# Tuning a minibinder against PqiC

The starting design is a 68-residue minibinder against the membrane integrity-associated transporter subunit PqiC from a Nitrospirota bacterium. Its N-terminus pairs with a target strand, its first helix rests on the adjoining loop, and its second helix faces a largely acidic target helix.

Target sequence: MRSCIILCLLFMSSCSMPETKIYSLYVPAESGSAQSGKQGMVTLRVQSPRYLAQPYIAHRLSPYQLEISGYAKWESPPADMVRDIFQDALAARFQQVRVSHAAAAGSVALTVNLKRFERVDESYGELELDAEISAADGKNIRRMTVRRKVQLETKDYAGLAKALSSALSEAVREVIAATGSGVE

Starting sequence: QYYYPLPYLQDPNAIRRSLRYYLRRYGPQLLDEDGEPDENSEEFQRLFRQRLQYFQQLYEQYKRQQQQ

Co-folded model of the target and the binder:
Amino acid sequence: MRSCIILCLLFMSSCSMPETKIYSLYVPAESGSAQSGKQGMVTLRVQSPRYLAQPYIAHRLSPYQLEISGYAKWESPPADMVRDIFQDALAARFQQVRVSHAAAAGSVALTVNLKRFERVDESYGELELDAEISAADGKNIRRMTVRRKVQLETKDYAGLAKALSSALSEAVREVIAATGSGVE
Amino acid sequence: QYYYPLPYLQDPNAIRRSLRYYLRRYGPQLLDEDGEPDENSEEFQRLFRQRLQYFQQLYEQYKRQQQQ
């Protein structure tokens, strides 16, 4: 009886699984930005490939091979994290930010297509997104692509999170600047 | 095990995003028809204050580990 109890306790200890490692992005808001006041409304939509709508950390091994981490995940799917970071950045520049599939009449419309959000070989984080900006009158459409390939300071997922955070911060600044210019 | 950079733990905007992520995954009853939490609700504000306190505790724990 006691030997069976001790063996069961040992099995319970050996059944302890390592915790999944969860990584976050940190993109601080632009504070202290000089604005003459927030203007108007923007509608934000973020699109992505399906695998970026899951919390998977992706590792590009070749043009034909994408590996998904079996032990680490993002805090939220990259598409969701990117959307929320854009939403908060837009809220610093516009009176109203609407997250929707369809642009409201009289709003600037920003559609972000997240294309890459991944580790590349052992050395880089790569972010690629397209942005389409429609002016509030619906007559002017601007398109841009932001691609950033950032060397990892450390060759681990913390280094990847830092590299992708830096890349995303730069992408957000560029796209928000273009979106603000589109008001005119 | 969660890996937050130190400045994340003291940034209310980052913490607010972290609560959105948590609620989308674990709190579907608190989401509207678009799958988003109502951030003006009293329940969200209460959870946000709790999360601020939790992240402050993590920050202090991290600082104590740095001193050892």
């Amino acid at each position: 009886m006691r030997s069976c109890i001790i063996l069961c306790l040992l099995f319970m200890s050996s059944c302890s699984m390592p915790e999944t490692k969860i990584y976050s992005l940190y993109v601080p808001a632009e504070s202290g930005s000089a604005q003459s006041g927030k203007q108007g409304m923007v509608t934000l939509r973020v699109q992505s490939p399906r695998y970026l709508a899951q919390p998977y950390i992706a590792h590009r091994l070749s043009p034909y091979q994408l590996e998904i981490s079996g032990y680490a995940k993002w805090e939220s799917p990259p598409a969701d994290m990117v959307r929320d970071i854009f939403q908060d950045a837009l809220a610093a520049r516009f009176q109203q930010v609407r997250v929707s599939h369809a642009a409201a009449a009289g709003s600037v419309a920003l559609t972000v297509n997240l294309k890459r959000f991944e580790r590349v070989d052992e050395s880089y984080g790569e972010l690629e997104l397209d942005a389409e900006i429609s002016a509030a009158d619906g007559k002017n459409i601007r398109r841009m692509t932001v691609r950033r390939k950032v060397q990892l300071e450390t060759k681990d997922y913390a280094g990847l999170a830092k590299a992708l955070s830096s890349a995303l911060s730069e992408a957000v600044r560029e796209v928000i600047a273009a979106t603000g210019s589109g008001v005119e | 095990q969660y890996y937050y950079p130190l400045p994340y733990l003291q940034d209310p905007n980052a913490i607010r995003r972290s609560l959105r992520y948590y609620l989308r995954r674990y709190g579907p009853q608190l989401l509207d028809e678009d799958g988003e939490p109502d951030e003006n609700s009293e329940e969200f504000q209460r959870l946000f204050r709790q999360r601020l306190q939790y992240f402050q505790q993590l920050y202090e724990q991290y600082k104590r580990q740095q001193q050892q």

Every structure and binding effect described here is computed, not measured. Mutations are always in the binder, and each design is built from and compared with the best design so far.

## 1. Tyr8Ile + Ala14Gly

Problem: Binder Tyr8 lies against target Ser24, Leu25 and Tyr26 and hydrogen-bonds to Glu75; binder Ala14 also touches Tyr26. Make a call on Tyr8Ile + Ala14Gly: keep, cut, or indifferent?

Solution: Cut; predicted binding worsens greatly. No reliable pose emerges. Isoleucine cannot supply tyrosine's hydrogen bond and glycine may loosen the helix, so either could be responsible.

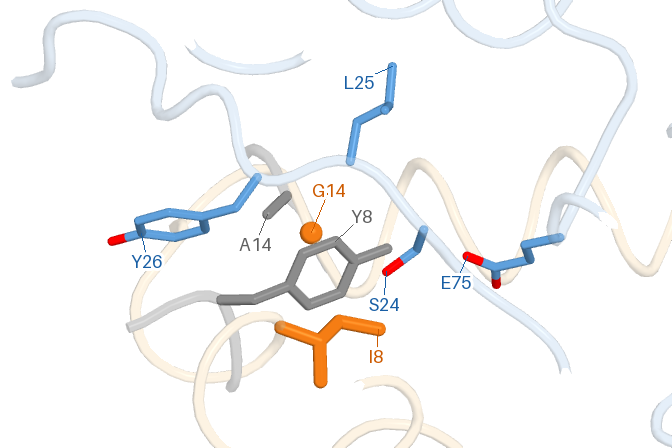
Tyr8Ile + Ala14Gly, with old side chains gray, new ones orange, and target Ser24, Leu25, Tyr26 and Glu75 blue. In every panel, a dashed line is a polar contact in that particular model; some don't hold up in repeat predictions, and the text doesn't count them.

## 2. Arg17Glu + Arg24Phe

Problem: Binder Arg17 and Arg24 form salt bridges with target Asp88 and Asp84, respectively. How does predicted affinity change with Arg17Glu + Arg24Phe?

Solution: It falls sharply. The binder's placement becomes uncertain, probably because the acidic helix loses two positive partners and faces a negative one.

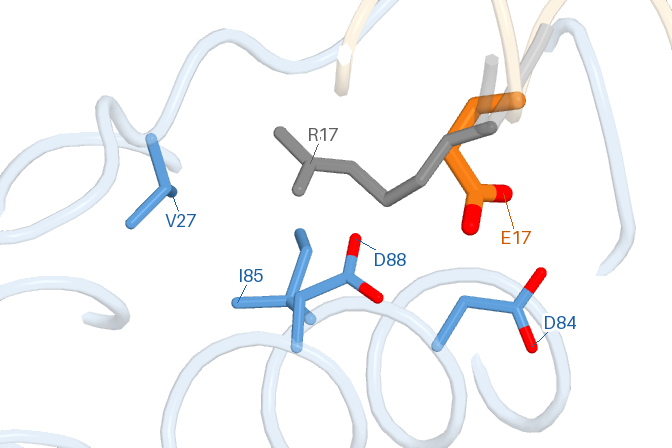
Arg17Glu laid onto the earlier pose, beside target Val27, Asp84, Ile85 and Asp88.

## 3. Tyr3Ala + Tyr21Arg

Problem: Binder Tyr3 rests on target Lys21 and Tyr23, and binder Tyr21 on target Glu75, Ser76, Met81 and Asp84. Would Tyr3Ala + Tyr21Arg be a stronger or weaker candidate?

Solution: Much weaker, the prediction suggests. No convincing complex forms, perhaps because both patches lose their aromatic cover.

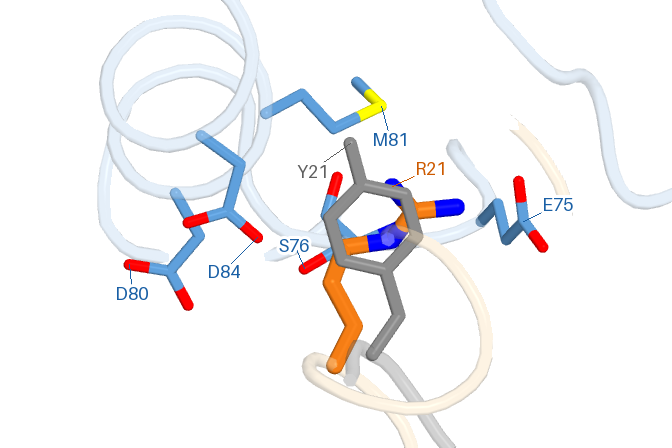
Tyr21Arg laid onto the earlier pose, near target Glu75, Met81 and Asp84.

## 4. Ala14Asn + Tyr21His

Problem: Binder Ala14 touches target Tyr26, while binder Tyr21 covers the patch around target Met81. If we introduce Ala14Asn + Tyr21His, should we expect improvement?

Solution: No, expect a steep decline. The pose is unresolved. Asparagine may crowd a tight spot, or histidine may be too small and polar for its patch.

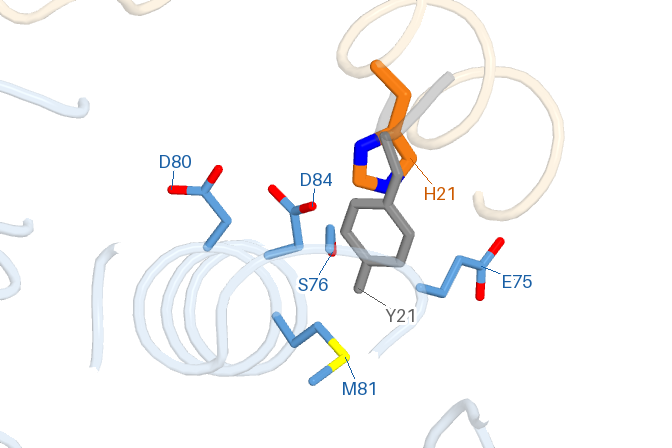
Tyr21His with target Glu75, Ser76, Met81 and Asp84.

## 5. Gln1Phe + Arg24Glu

Problem: Binder Gln1 pairs its backbone with target Thr20 and Ile22; binder Arg24 bridges to target Asp84, close to the like-charged Arg83. Does Gln1Phe + Arg24Glu leave affinity intact?

Solution: No, predicted affinity drops heavily. Phe1 keeps the pairing, while Glu24 bridges to target Arg83 but approaches the negative Asp80. The pose shifts, and binder Arg17 loses its hydrogen bond to target Val27. Repulsion may outweigh the new bridge, though neither mutation is tested alone.

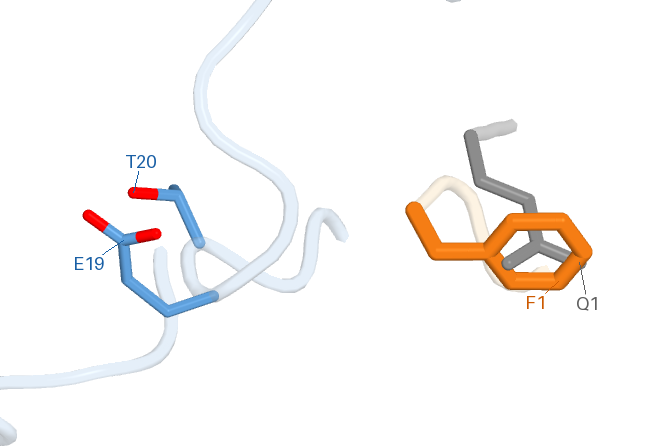
Gln1Phe beside target Glu19 and Thr20.

## 6. Asp11Phe + Arg24Gln

Problem: Binder Asp11 touches and hydrogen-bonds to target Tyr26, and binder Arg24 pairs with target Asp84. Does Asp11Phe + Arg24Gln undermine what the best design so far does well?

Solution: Yes, it badly undermines predicted binding. No dependable pose remains. Phenylalanine cannot make the hydrogen bond, nor glutamine the salt bridge, and either loss could matter.

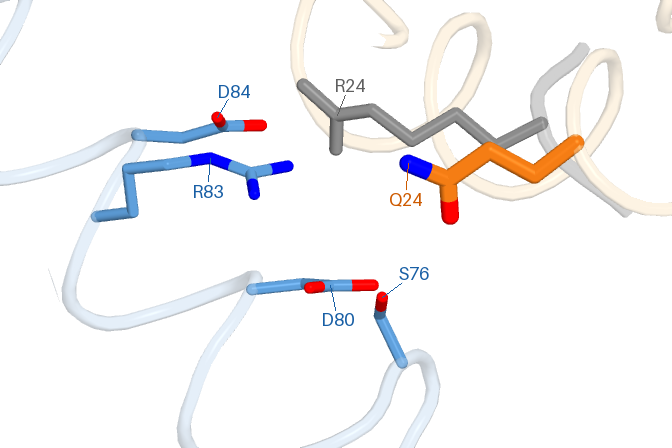
Arg24Gln laid onto the earlier pose, near target Asp80, Arg83 and Asp84.

## 7. Gln1Lys + Tyr4Phe

Problem: Binder Gln1 makes backbone hydrogen bonds to target Thr20 and Ile22; binder Tyr4 touches target Ser24 and hydrogen-bonds to Glu75. Make a call on Gln1Lys + Tyr4Phe: keep, cut, or indifferent?

Solution: Keep; predicted binding improves, and both mutations carry forward. Lys1 retains the backbone bonds and Phe4 nestles against target Ile22, Tyr23, Ser24 and Glu75, although binder Tyr3 loses its bond to Ser24. Broader packing may explain the gain, but lysine could also help near target Glu19.

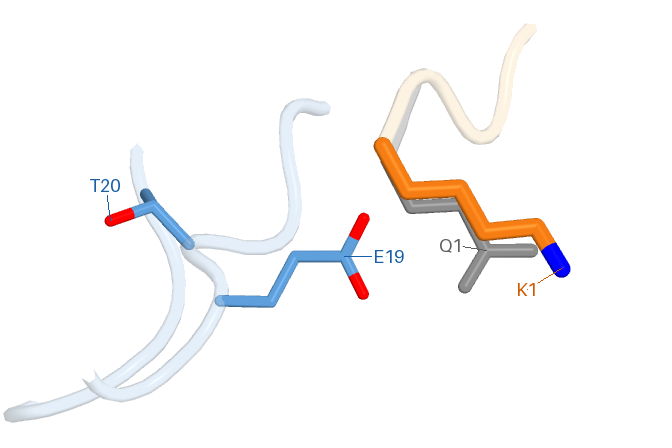
Gln1Lys beside target Glu19 and Thr20.

## 8. Asn13Tyr

Problem: Binder Asn13 only grazes target Ala29. What happens to predicted affinity with Asn13Tyr?

Solution: It falls steeply. The binder has no trustworthy placement, which so slight an original contact does not explain.

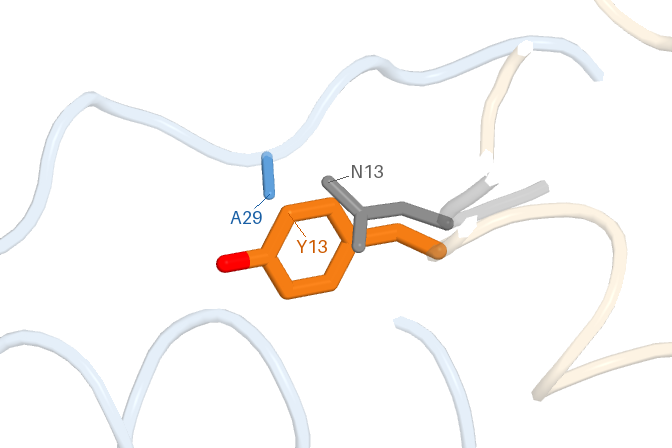
Asn13Tyr next to target Ala29.

## 9. Arg24Pro

Problem: Binder Arg24 reaches from the second helix to pair with target Asp84. Would Arg24Pro be a stronger or weaker candidate?

Solution: Far weaker, by prediction. The pose becomes unreliable. Like the other replacements here, proline removes the positive charge, and it may also distort the helix.

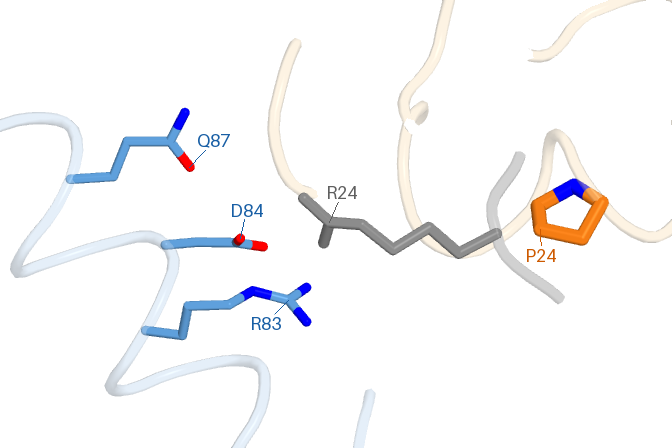
Arg24Pro with target Arg83, Asp84 and Gln87.

## 10. Arg17Met + Arg24Tyr

Problem: Binder Arg17 lies across target Asp84 and Ile85 and bridges to Asp88; binder Arg24 bridges to Asp84. Should we expect Arg17Met + Arg24Tyr to improve the binder?

Solution: No, expect a large decline. No clear binding mode appears, suggesting that hydrophobic bulk cannot replace this pair of charges.

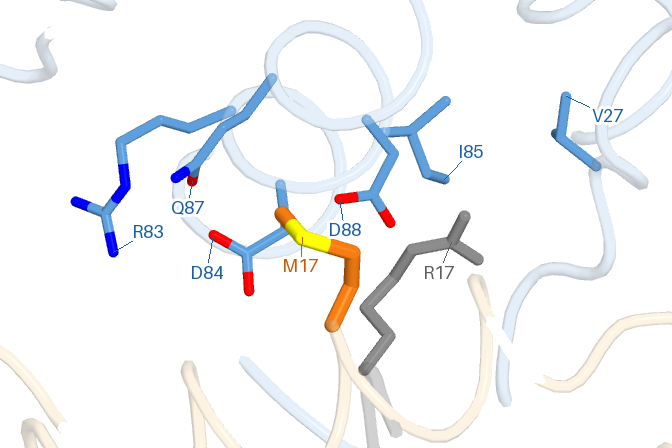
Arg17Met laid onto the earlier pose, near target Asp84, Ile85 and Asp88.

## 11. Glu36Lys

Problem: In the best design so far, the binder's loop residue Glu36 just brushes target Arg83. Does Glu36Lys leave affinity unchanged?

Solution: No, predicted affinity actually increases, and the mutation carries forward. Lys36 leans on target Gln87. Binder Glu33 gains a salt bridge to target Arg98, binder Asp34 a backbone hydrogen bond to target Gln87, and binder Arg24 contact with target Asp80. Binder Arg20 loses its bridge to target Asp84. The charge reversal plausibly lets this acidic loop settle against the target.

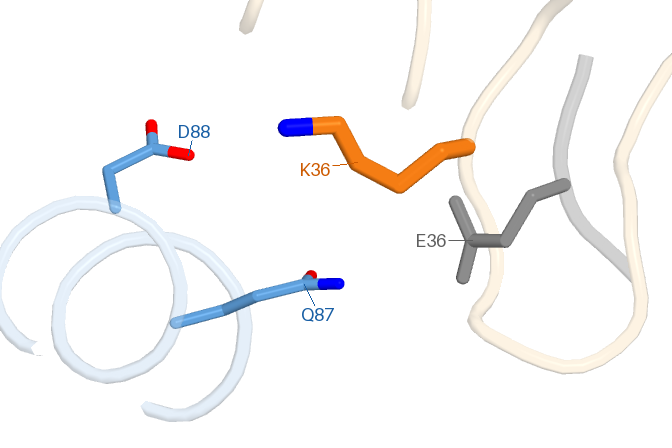
Glu36Lys near target Gln87 and Asp88, with the old binder laid onto the new pose.

## 12. Lys1Arg + Ala14Leu

Problem: Binder Lys1 pairs its backbone with target Ile22, and binder Ala14 sits against target Tyr26. Does Lys1Arg + Ala14Leu undermine the best design so far?

Solution: Yes, predicted binding weakens. Arg1 keeps the pairing, but Leu14 only skims target Tyr26 and Val27, and binder Tyr3 and Phe4 lose some strand contacts. Leucine may fit less snugly, though its effect is not isolated.

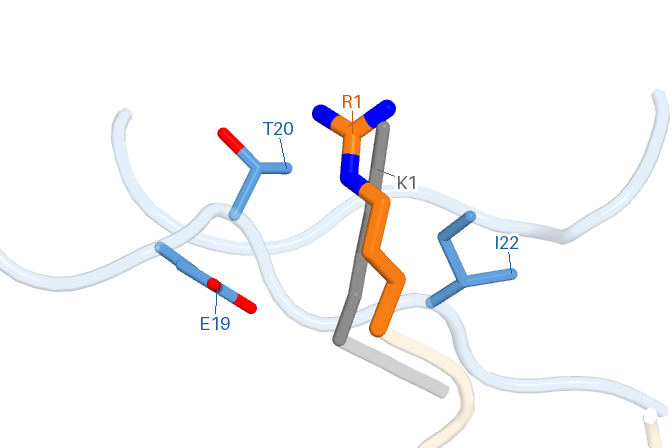
Lys1Arg with target Glu19, Thr20 and Ile22.

## 13. Arg17Trp + Ser18Tyr

Problem: Binder Arg17 bonds to target Asp88 and the Val27 backbone; binder Ser18 hydrogen-bonds to target Glu75. Make a call on Arg17Trp + Ser18Tyr: keep, cut, or indifferent?

Solution: Cut; predicted binding is far worse. No credible pose results. The large rings probably crowd the interface and displace its polar bonds.

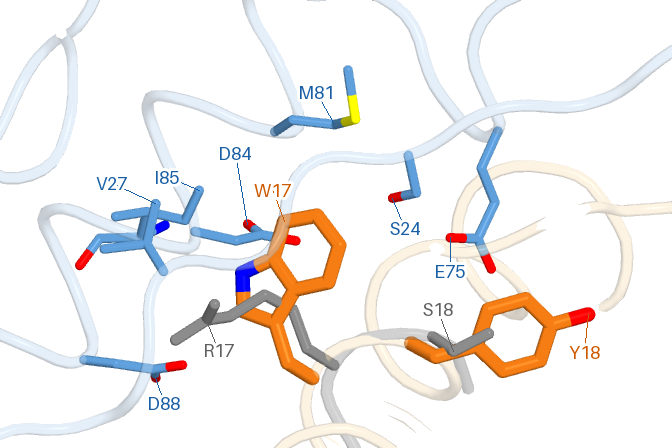
Arg17Trp + Ser18Tyr laid onto the earlier pose, near target Val27, Glu75 and Asp88.

## 14. Asp34Trp

Problem: Binder Asp34 rests on target Arg98 and Val99, forming a salt bridge with the first and a hydrogen bond to the second's backbone. How does predicted affinity respond to Asp34Trp?

Solution: It falls a long way. Trp34 keeps the packing and the backbone bond to target Gln87, but both of those other bonds vanish, as does binder Glu33's bridge to Arg98. This site appears to need the carboxylate.

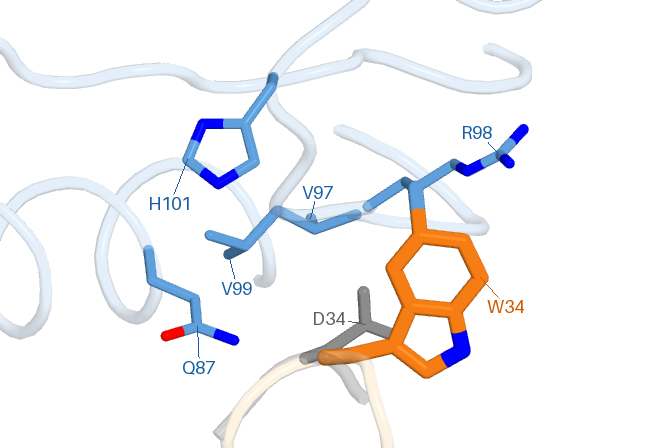
Asp34Trp among target Gln87, Arg98 and Val99.

## 15. Ala14Arg

Problem: Binder Ala14 is tucked against target Tyr26. Would Ala14Arg be a stronger or weaker candidate?

Solution: Much weaker, as modelled. Arg14 bridges to target Glu75, but the pose shifts. Binder Pro7 leaves target Tyr26, and binder Asp11 and Tyr8 lose their hydrogen bonds to target Tyr26 and Glu75. There seems to be too little room for a long side chain.

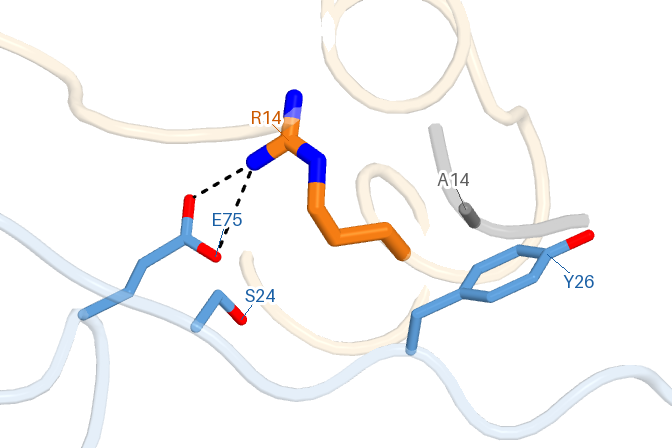
Ala14Arg with target Ser24, Tyr26 and Glu75.

## 16. Ser18Thr + Glu33Asp

Problem: Binder Ser18 hydrogen-bonds to target Glu75, and binder Glu33 bridges to target Arg98. If we introduce Ser18Thr + Glu33Asp, should we expect improvement?

Solution: No, expect a decline. Thr18 keeps its bond, but Asp33 scarcely reaches target Arg98 and Val99, and binder Phe4 and Ala14 lose contacts. Aspartate may be too short, or threonine's methyl may disturb the fit.

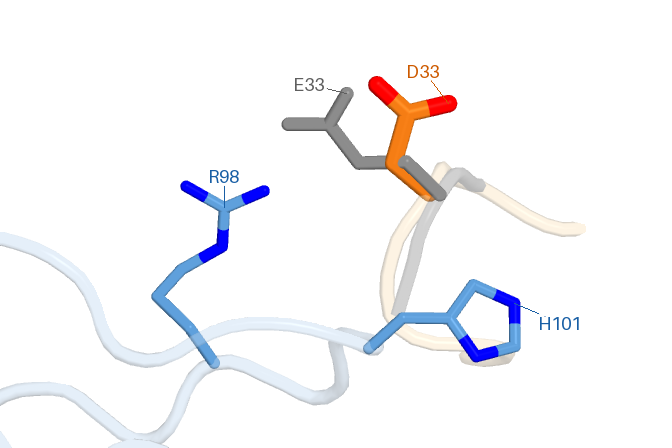
Glu33Asp near target Arg98 and His101.

## 17. Tyr21Arg

Problem: Binder Tyr21 covers target Glu75, Ser76, Met81 and Asp84. Does Tyr21Arg alone leave affinity intact?

Solution: No, predicted affinity drops severely. The binder cannot be placed reliably. Despite the surrounding acids, this patch apparently prefers a broad aromatic ring to a positive charge, consistent with designs 3 and 4.

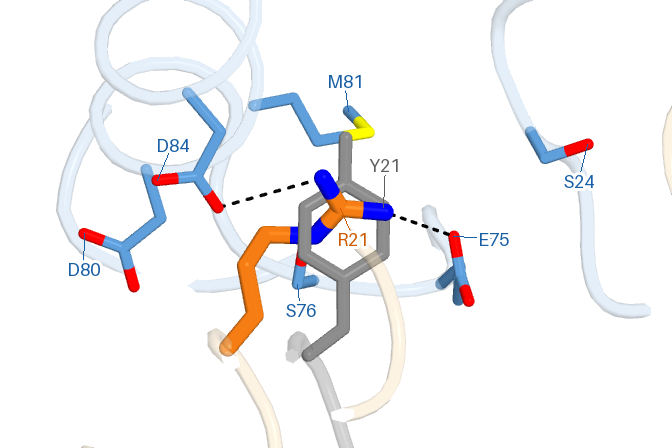
Tyr21Arg among target Glu75, Ser76, Met81 and Asp84.

## The overall best design

Design 11, carrying Gln1Lys + Tyr4Phe + Glu36Lys, is the best overall. It is predicted to bind far better than the start, with a confidently modelled interface.

Final sequence: KYYFPLPYLQDPNAIRRSLRYYLRRYGPQLLDEDGKPDENSEEFQRLFRQRLQYFQQLYEQYKRQQQQ

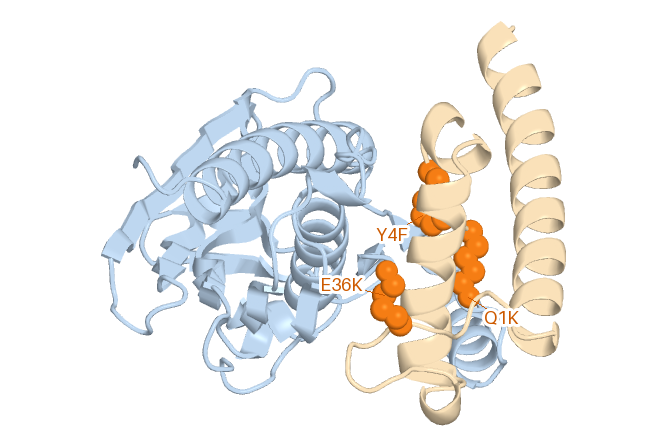
The final complex, with the target pale blue, the binder pale orange and the changed side chains as orange spheres.

## What this target wants

Along the target strand and the loop bearing Tyr26, the predictions favor backbone pairing with the binder's N-terminus and aromatic packing from binder Tyr3, Phe4 and Tyr8. Binder Asp11 and Ser18 add hydrogen bonds from small polar side chains. The evidence for all these positions comes from paired mutations.

At the center, they favor a small alanine at binder position 14 and a tyrosine at 21, with arginines at 17 and 24 facing target Asp88 and Asp84. In the binder's loop, they favor lysine at 36 beside target Gln87, and the acidic Glu33 and Asp34 against target Arg98.

They disfavor bulk at binder positions 13 and 14, removing the arginines' charges, and giving up the Asp34 carboxylate. They also warn against gaining a salt bridge at the price of shifting the rest of the interface.